# Minibinder substitutions against a gamma-glutamylcyclotransferase AIG2-like protein

The target was a gamma-glutamylcyclotransferase AIG2-like domain-containing protein from Spermatophyta.

Target sequence: MGIPLKNEESSSASISASSPVNHSSYHANASANGNSNSSNGVDSSHSSSGAPSHIFLYGDSRPDAPSNTQNLPGLQNKRAWLLGSRLYSFSTGGVRRAAVKLEESGHAVLGYAVSTNDSMGITRLLDEFERREYLPDLYERDIVEVISERGERLQSYIYHRPDVNPSNLIPTGDWLRQ

Starting minibinder: MSPEQRTIYRLARKGARKAKALGLSPLAMFDEVEDAFLAEHPKVPATSSLTPRILKVLIELAEQQ

Predicted starting complex, target first:
Amino acid sequence: MGIPLKNEESSSASISASSPVNHSSYHANASANGNSNSSNGVDSSHSSSGAPSHIFLYGDSRPDAPSNTQNLPGLQNKRAWLLGSRLYSFSTGGVRRAAVKLEESGHAVLGYAVSTNDSMGITRLLDEFERREYLPDLYERDIVEVISERGERLQSYIYHRPDVNPSNLIPTGDWLRQ
Amino acid sequence: MSPEQRTIYRLARKGARKAKALGLSPLAMFDEVEDAFLAEHPKVPATSSLTPRILKVLIELAEQQ
Repeated sequence: MGIPLKNEESSSASISASSPVNHSSYHANASANGNSNSSNGVDSSHSSSGAPSHIFLYGDSRPDAPSNTQNLPGLQNKRAWLLGSRLYSFSTGGVRRAAVKLEESGHAVLGYAVSTNDSMGITRLLDEFERREYLPDLYERDIVEVISERGERLQSYIYHRPDVNPSNLIPTGDWLRQ
Repeated sequence: MSPEQRTIYRLARKGARKAKALGLSPLAMFDEVEDAFLAEHPKVPATSSLTPRILKVLIELAEQQ
């Protein structure tokens, strides 16, 4: 029994370049959580191989979250951890939201590395979750390494906030265990 | 080595043996190891700082498999 989605994994190298309508994430932070980030993905409109094929979801859009009203068809979800990070809340417009702060040595955040092999591609996933939860005006996008329950080290997009309020810490690092 | 770290190693090794018998990575046992640790150390809060301590040992054991 369980709400967690299958641990089936898919390595997708196909990247669509259809997301330039959002502000660029030239803000590449290579020192996050002690994982090395690849910064070769500075919002080039050329096709770029080697860009992440996963998004790390850690808030209301987690596959196992009760608030998650729809899963896109064809997603593969891997339960995973982002080391060197802490989880916070913040509120805007009366809506309480999850935020990761990077570069928090000795801490970790639980989430899901999510990917797809379908024609949707990573760009469609980014567009969807930027609309649903990780609003571009509220979050910075970066690339991190997460580690899955199967021991895989996965390059993943992450939505994070550099400024957080320490009084809004989620001590468990798990949005569903507040 | 601290008492907490000794407990983590013992519980993680037990979890890793179970994982091996099931054909799973030791990392699949994280929840079971964390729950057992907290049951033995009820004054330790479930915090994100405990997570990397347990993960570090499980990763080490996975590399030995």

All structures and effects on binding described here came from computational prediction, not from laboratory experiments.

## Trial 1: Ala46Ser

Ala46, in a binder loop, made only glancing contact with the target's Thr172 and Arg177. Relative to the starting design, Ala46Ser was predicted to make the interaction much weaker. The variant could not be placed on the target with confidence, and the substitution was dropped. An added hydroxyl may have disturbed the loop leading into helix 3, but the contacts did not explain so large an effect.

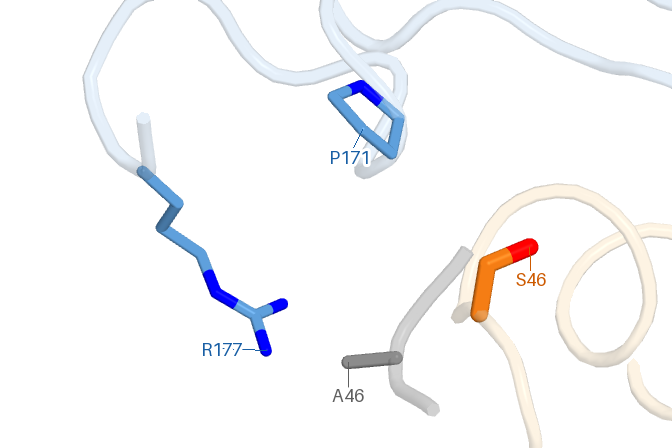
Ala46Ser overlaid on the earlier pose near target Pro171 and Arg177, with the old side chain gray, the new one orange and target residues blue. In every panel, a dashed line is a polar contact in that particular model; the text counts only contacts that most of the models share.

## Trial 2: Ser49Ala

Ser49, early in the binder's helix 3, brushed the target loop residues Gly106 and His107. Ser49Ala was classed as enhancing the predicted affinity and was carried forward. Alanine made the same light contacts, while binder Leu27 gained contact with target Gly151. Alanine suits a helix better than serine, which may have helped a little, but nothing at the substituted position clearly accounted for the gain.

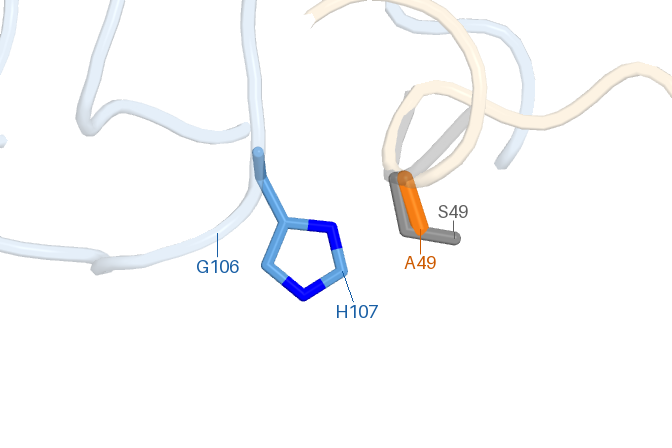
Ser49Ala beside target Gly106 and His107.

## Trial 3: Leu27Arg

Leu27, in the binder's helix 2, rested against the target's Ile147, Glu149 and Gly151. Once Leu27Arg was introduced, the design became a far weaker binder in the model. No reliable pose emerged, and leucine stayed. A long, positively charged side chain may have been hard to accommodate so close to the target's Arg79, even with Glu149 nearby.

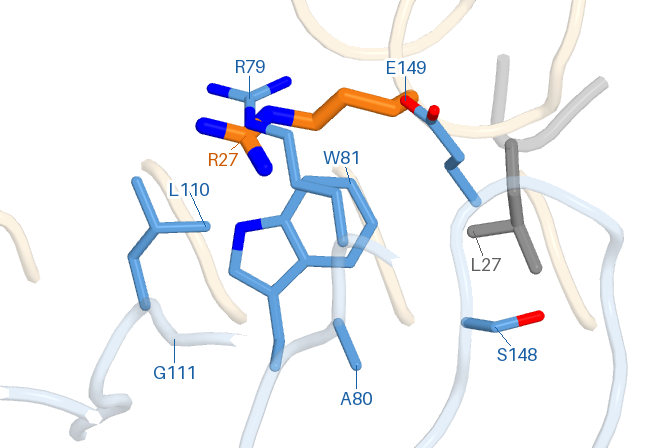
Leu27Arg overlaid on the earlier pose near target Arg79, Trp81, Ser148 and Glu149.

## Trial 4: Lys56Met

Lys56, in the binder's helix 3, had no consistent contact with the target. Lys56Met likely favored complex formation, according to the prediction, and joined Ser49Ala in the best design so far. Methionine just reached the target's Leu83. The contact was light, so the benefit may have come as much from removing a charge beside this hydrophobic strand residue as from new packing.

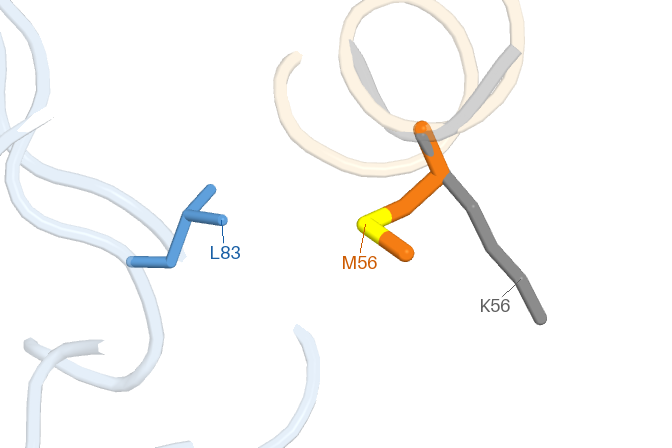
Lys56Met beside target Leu83.

## Trial 5: Pro52Tyr

Pro52, in the binder's helix 3, lay against the target's Gly106 and His107. Compared with the best design so far, Pro52Tyr strengthened the modelled interaction, and it was kept.

Tyrosine retained both contacts and extended to target Leu83. Elsewhere on the binder, Ser48 settled against His107 and Leu55 against Leu83, while Thr51 drew away from Ala108. Proline lacks the backbone NH needed for helical hydrogen bonding, so its removal may have let helix 3 seat better, whatever the aromatic ring added.

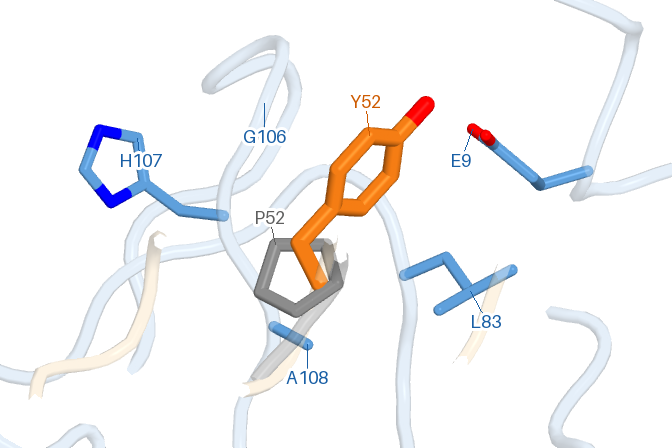
Pro52Tyr with target Leu83, Gly106, His107 and Ala108.

## Trial 6: Glu34Gln

Glu34, in the binder's helix 2, formed a salt bridge with the target's Arg177. The prediction classed Glu34Gln as affinity-neutral, and glutamate was retained. Glutamine hydrogen-bonded to the same arginine. Its amide oxygen can accept a hydrogen bond from the guanidinium group, which suggested that a polar partner was enough here without a full charge.

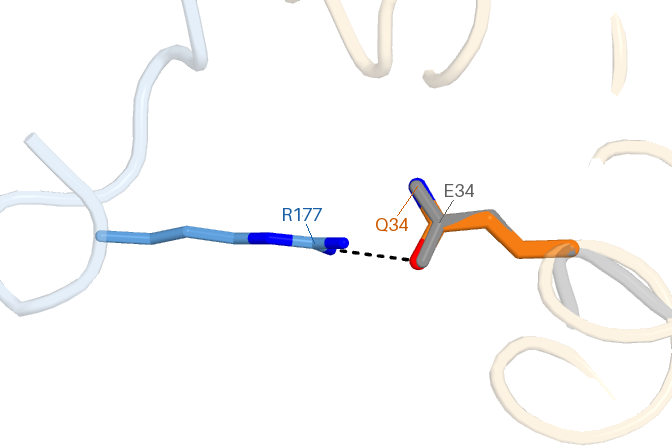
Glu34Gln beside target Arg177.

## Trial 7: Leu27Glu

In the best design so far, binder Leu27 touched the target's Trp81, Ile147 and Glu149. With Leu27Glu in place, the design was predicted to bind neither more tightly nor more weakly, so leucine stayed.

Glutamate lay against Glu149 and Gly151, giving up Trp81 and Ile147, and binder Ser48 lost a hydrogen bond to the backbone of target Pro171. Since glutamate was tolerated and arginine was not, the earlier loss probably reflected positive charge or length more than polarity itself.

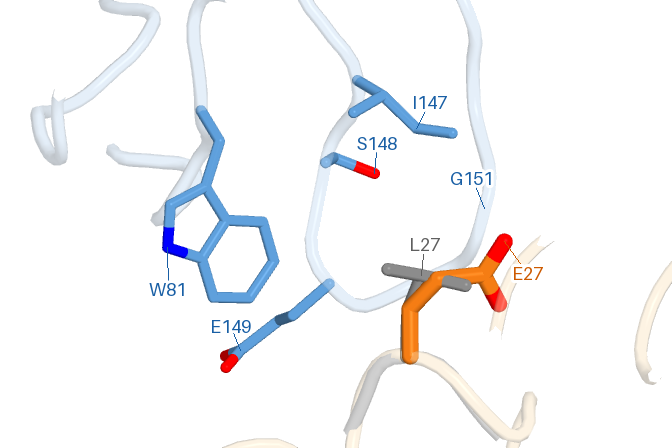
Leu27Glu with target Trp81, Ile147, Glu149 and Gly151.

## Trial 8: Ala28Gly

Ala28, in the binder's helix 2, made a backbone-to-backbone hydrogen bond with the target's Glu149. Ala28Gly likely left modelled complex formation unaffected and was not adopted. Glycine made the same bond, which requires no side chain, so alanine's methyl group appeared to contribute little.

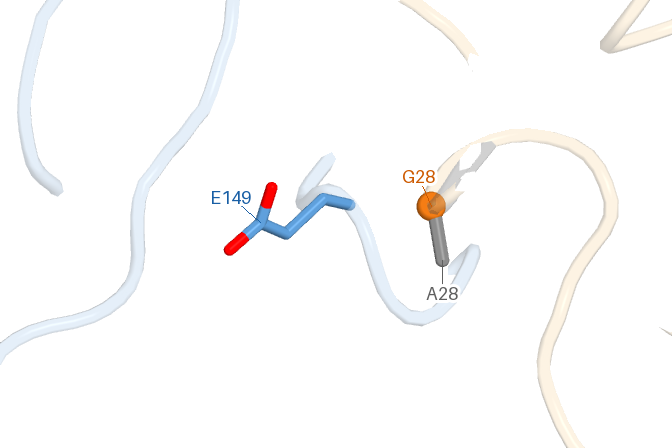
Ala28Gly beside target Glu149.

## Trial 9: Met56Leu

Binder Met56 grazed the target's Leu83. Against the best design so far, Met56Leu made the predicted interaction neither stronger nor weaker, and methionine remained. Leucine grazed the same residue, although the hydrogen bond from binder Ser48 to the target's Pro171 backbone disappeared. The result fitted a preference for an uncharged, hydrophobic side chain with little demand on its shape.

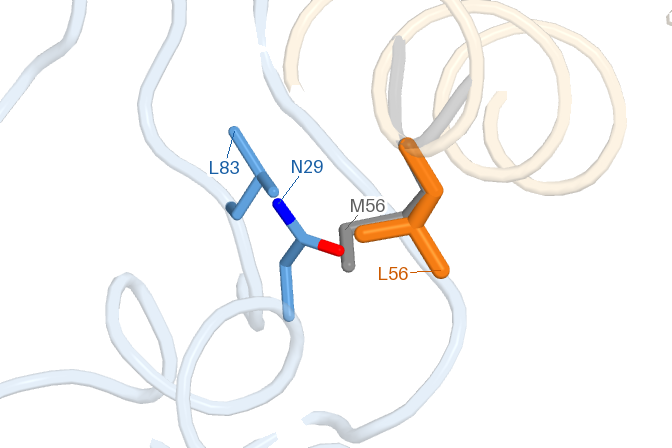
Met56Leu with target Asn29 and Leu83.

## Trial 10: Leu27Val

This trial shortened binder Leu27, which sat against the target's Trp81, Ile147 and Glu149. Leu27Val was rated neutral for predicted affinity and was set aside. Valine kept Trp81 and Glu149 but exchanged Ile147 for Gly151, and binder Ser48 again lost its hydrogen bond to the Pro171 backbone. As with glutamate, reaching Ile147 from this position seemed optional.

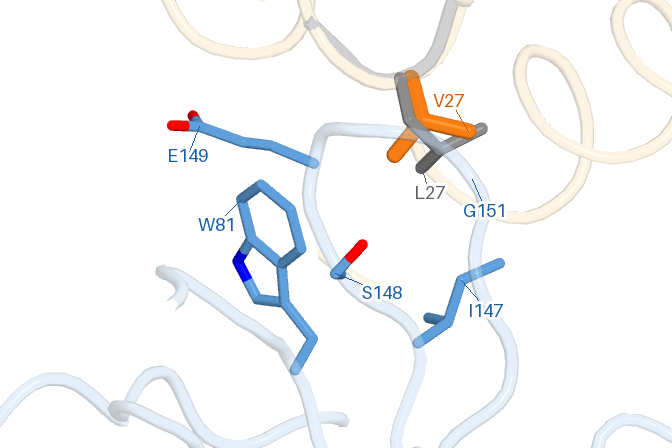
Leu27Val with target Trp81, Ile147, Glu149 and Gly151.

## Trial 11: Leu55Ala

Leu55, in the binder's helix 3, covered the target strand residues Trp81 and Leu83. After Leu55Ala was introduced, the design was expected to bind about as tightly as before, and leucine was kept. Alanine only brushed Leu83, while binder Thr51 moved against target Ala108. That contact may have partly offset the lost packing, and a large side chain appeared unnecessary here.

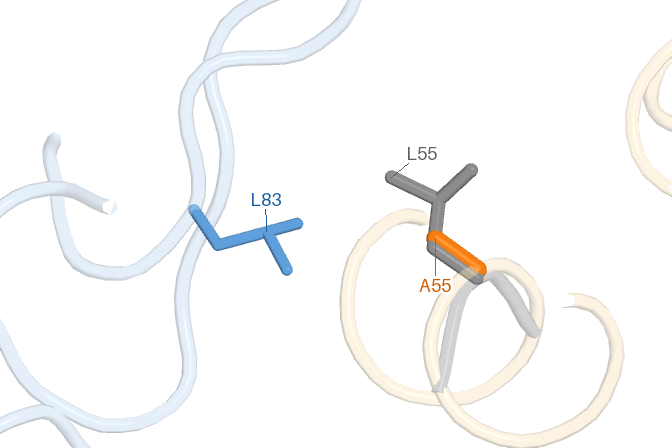
Leu55Ala beside target Leu83.

## Trial 12: Tyr52Asp

Binder Tyr52 spanned the target's Leu83, Gly106 and His107. By prediction, Tyr52Asp likely had little effect on complex formation, and tyrosine stayed. Aspartate held on to Gly106 and His107 but not Leu83, and binder Ser48 lost its hydrogen bond to the Pro171 backbone. That such different side chains performed alike suggested that the gain from Pro52Tyr owed more to removing proline than to adding a ring.

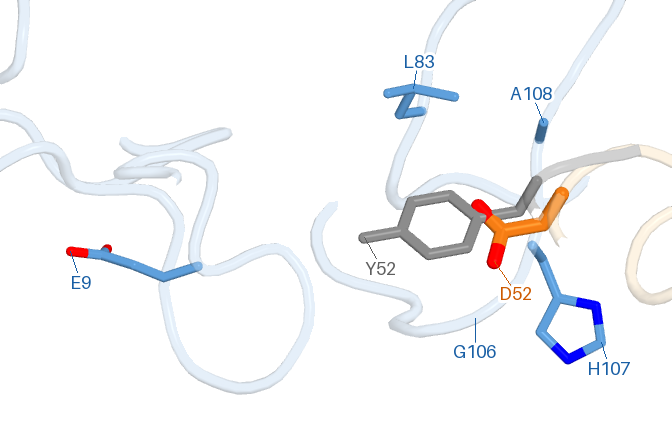
Tyr52Asp with target Leu83, Gly106, His107 and Ala108.

## Trial 13: Leu27Phe

This trial put an aromatic ring in place of binder Leu27, the neighbor of target Trp81, Ile147 and Glu149. Relative to the best design so far, Leu27Phe left the computed strength of the interaction about the same, and it was not taken up.

Phenylalanine kept leucine's contacts and added Gly151. However, binder Asp31 came close to the like-charged target Glu149, and binder Glu63 lost its salt bridge with target Arg153. Poorer electrostatics may have cancelled any benefit from the extra packing.

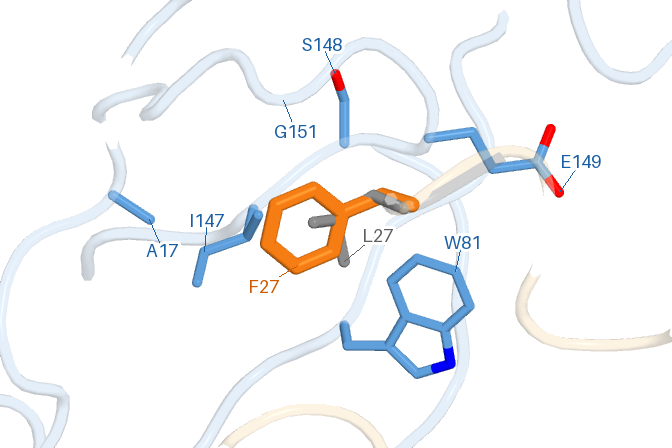
Leu27Phe with target Trp81, Ile147, Glu149 and Gly151.

## Trial 14: Thr51Ile

Thr51, in the binder's helix 3, lightly touched the target's Trp81, Ala108 and Thr172. Thr51Ile fell in the affinity-neutral class of predictions, so threonine remained. Isoleucine pressed more firmly against Ala108, but binder Ser48 lost its hydrogen bond to the Pro171 backbone. Both residues are beta-branched, and exchanging the hydroxyl for more hydrocarbon apparently brought no net benefit.

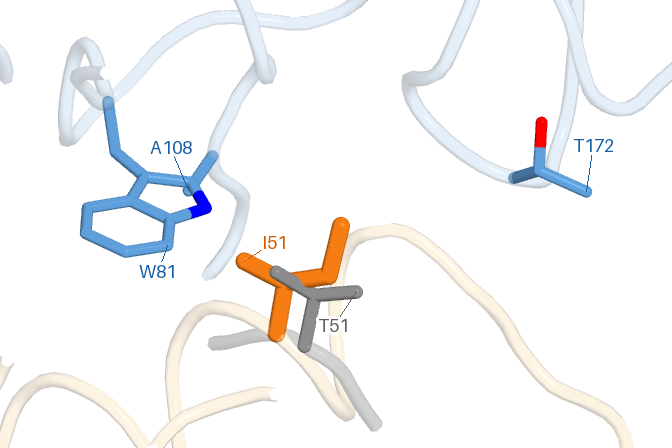
Thr51Ile with target Trp81, Ala108 and Thr172.

## Trial 15: Leu38Met

Leu38, in the binder's helix 2, just reached the target's Arg177. Once Leu38Met was made, the modelled binder was neither tighter nor weaker, and the substitution was left out. Methionine had no lasting target contact, and the bond between binder Ser48 and the Pro171 backbone was again absent. Position 38 probably lay too far toward the edge of the interface to matter much.

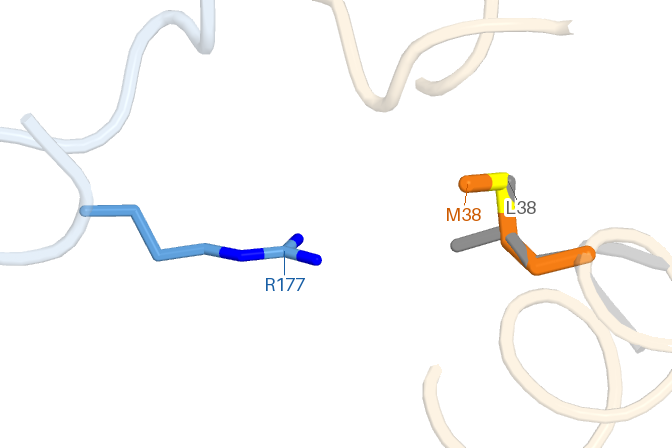
Leu38Met near target Arg177.

## Trial 16: Leu38Ile

Binder Leu38, with its faint contact to target Arg177, was next replaced by its isomer. Leu38Ile likely neither helped nor hindered complex formation in the model, and leucine stayed. Like methionine, isoleucine did not consistently touch the target, supporting the view that the contact with Arg177 was dispensable.

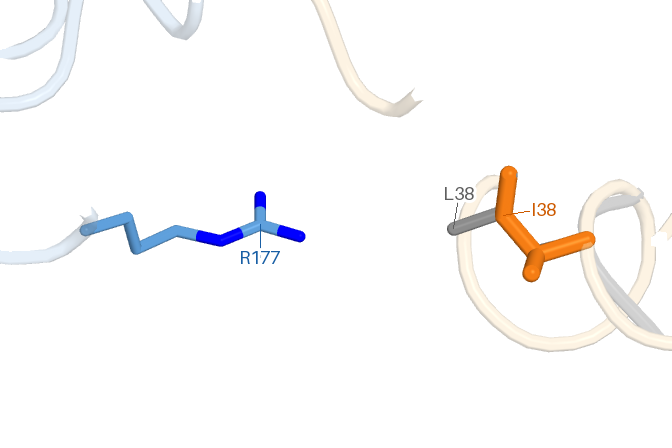
Leu38Ile near target Arg177.

## Trial 17: Ala49Ser

Binder Ala49 skimmed the target's Gly106 and His107, and this trial restored the original serine. Compared with the best design so far, Ala49Ser made the predicted interaction no stronger and no weaker, so alanine was retained. Serine made the same light contacts. The advantage of alanine in trial 2 therefore did not recur, perhaps because Pro52Tyr and Lys56Met had since made helix 3 less sensitive to this position.

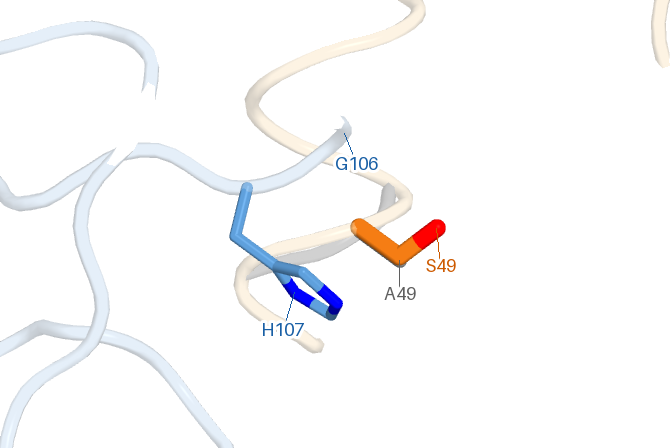
Ala49Ser beside target Gly106 and His107.

## Trial 18: Leu55Lys

Binder Leu55 lay across the target's Trp81 and Leu83. Leu55Lys was classed as greatly reducing the predicted affinity and was rejected.

Lysine touched Trp81 but not Leu83, and the binder shifted on the target. Binder Thr51 gained contact with Ala108, but Ser25 left target Arg150, and Leu27 left Ile147 and Glu149. Because alanine had been tolerated, lost leucine packing was an unlikely explanation. More probably, placing a charge on this hydrophobic patch was costly enough to displace the binder.

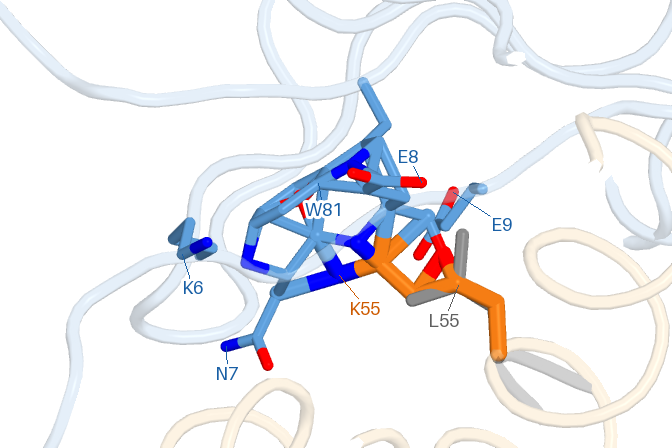
Leu55Lys with target Trp81 and the stretch from Lys6 to Glu9.

## The best design: Ser49Ala/Pro52Tyr/Lys56Met

The best design overall was the one reached in trial 5, with all three substitutions in helix 3. It was predicted to bind far better than the starting design, and its interface was modelled with confidence.

Final sequence: MSPEQRTIYRLARKGARKAKALGLSPLAMFDEVEDAFLAEHPKVPATSALTYRILMVLIELAEQQ

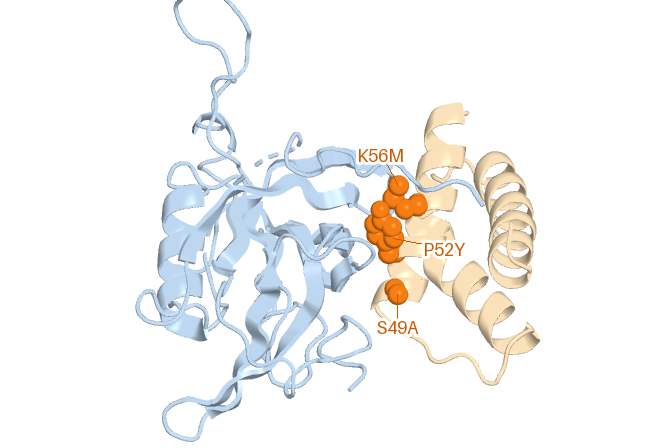
The final complex, with the target pale blue, the binder pale orange and the side chains that differ from the start as orange spheres.

## What this target wants from a binder

The predictions favored a nonpolar face over the target's Trp81, Leu83 and Ile147, supplied by binder Leu27, Phe30, Tyr52, Leu55 and Ile59. Exact size often mattered little. Position 55 accepted leucine or alanine, and position 27 accepted leucine, valine, phenylalanine and even glutamate. Position 56 did better with methionine than lysine, and leucine served as well. At position 52, beside target Gly106 and His107, tyrosine improved on proline and aspartate matched tyrosine.

Around this face, the model paired binder Asp31, Glu34 and Glu63 with target Arg79, Arg177 and Arg153, respectively, so acidic side chains suited the rim, though glutamine sufficed at position 34. Binder Ser25 rested against Arg150, the backbone at position 28 bonded to Glu149, and Ser48 hydrogen-bonded to His107, Ala108 and Pro171. Positions 25, 30, 31, 48, 59 and 63 were never varied, so their roles were inferred from the structures alone.

Above all, the predictions argued against arginine at binder position 27, lysine at 55 and serine in place of Ala46. Lysine at 56 and proline at 52 were also disfavored.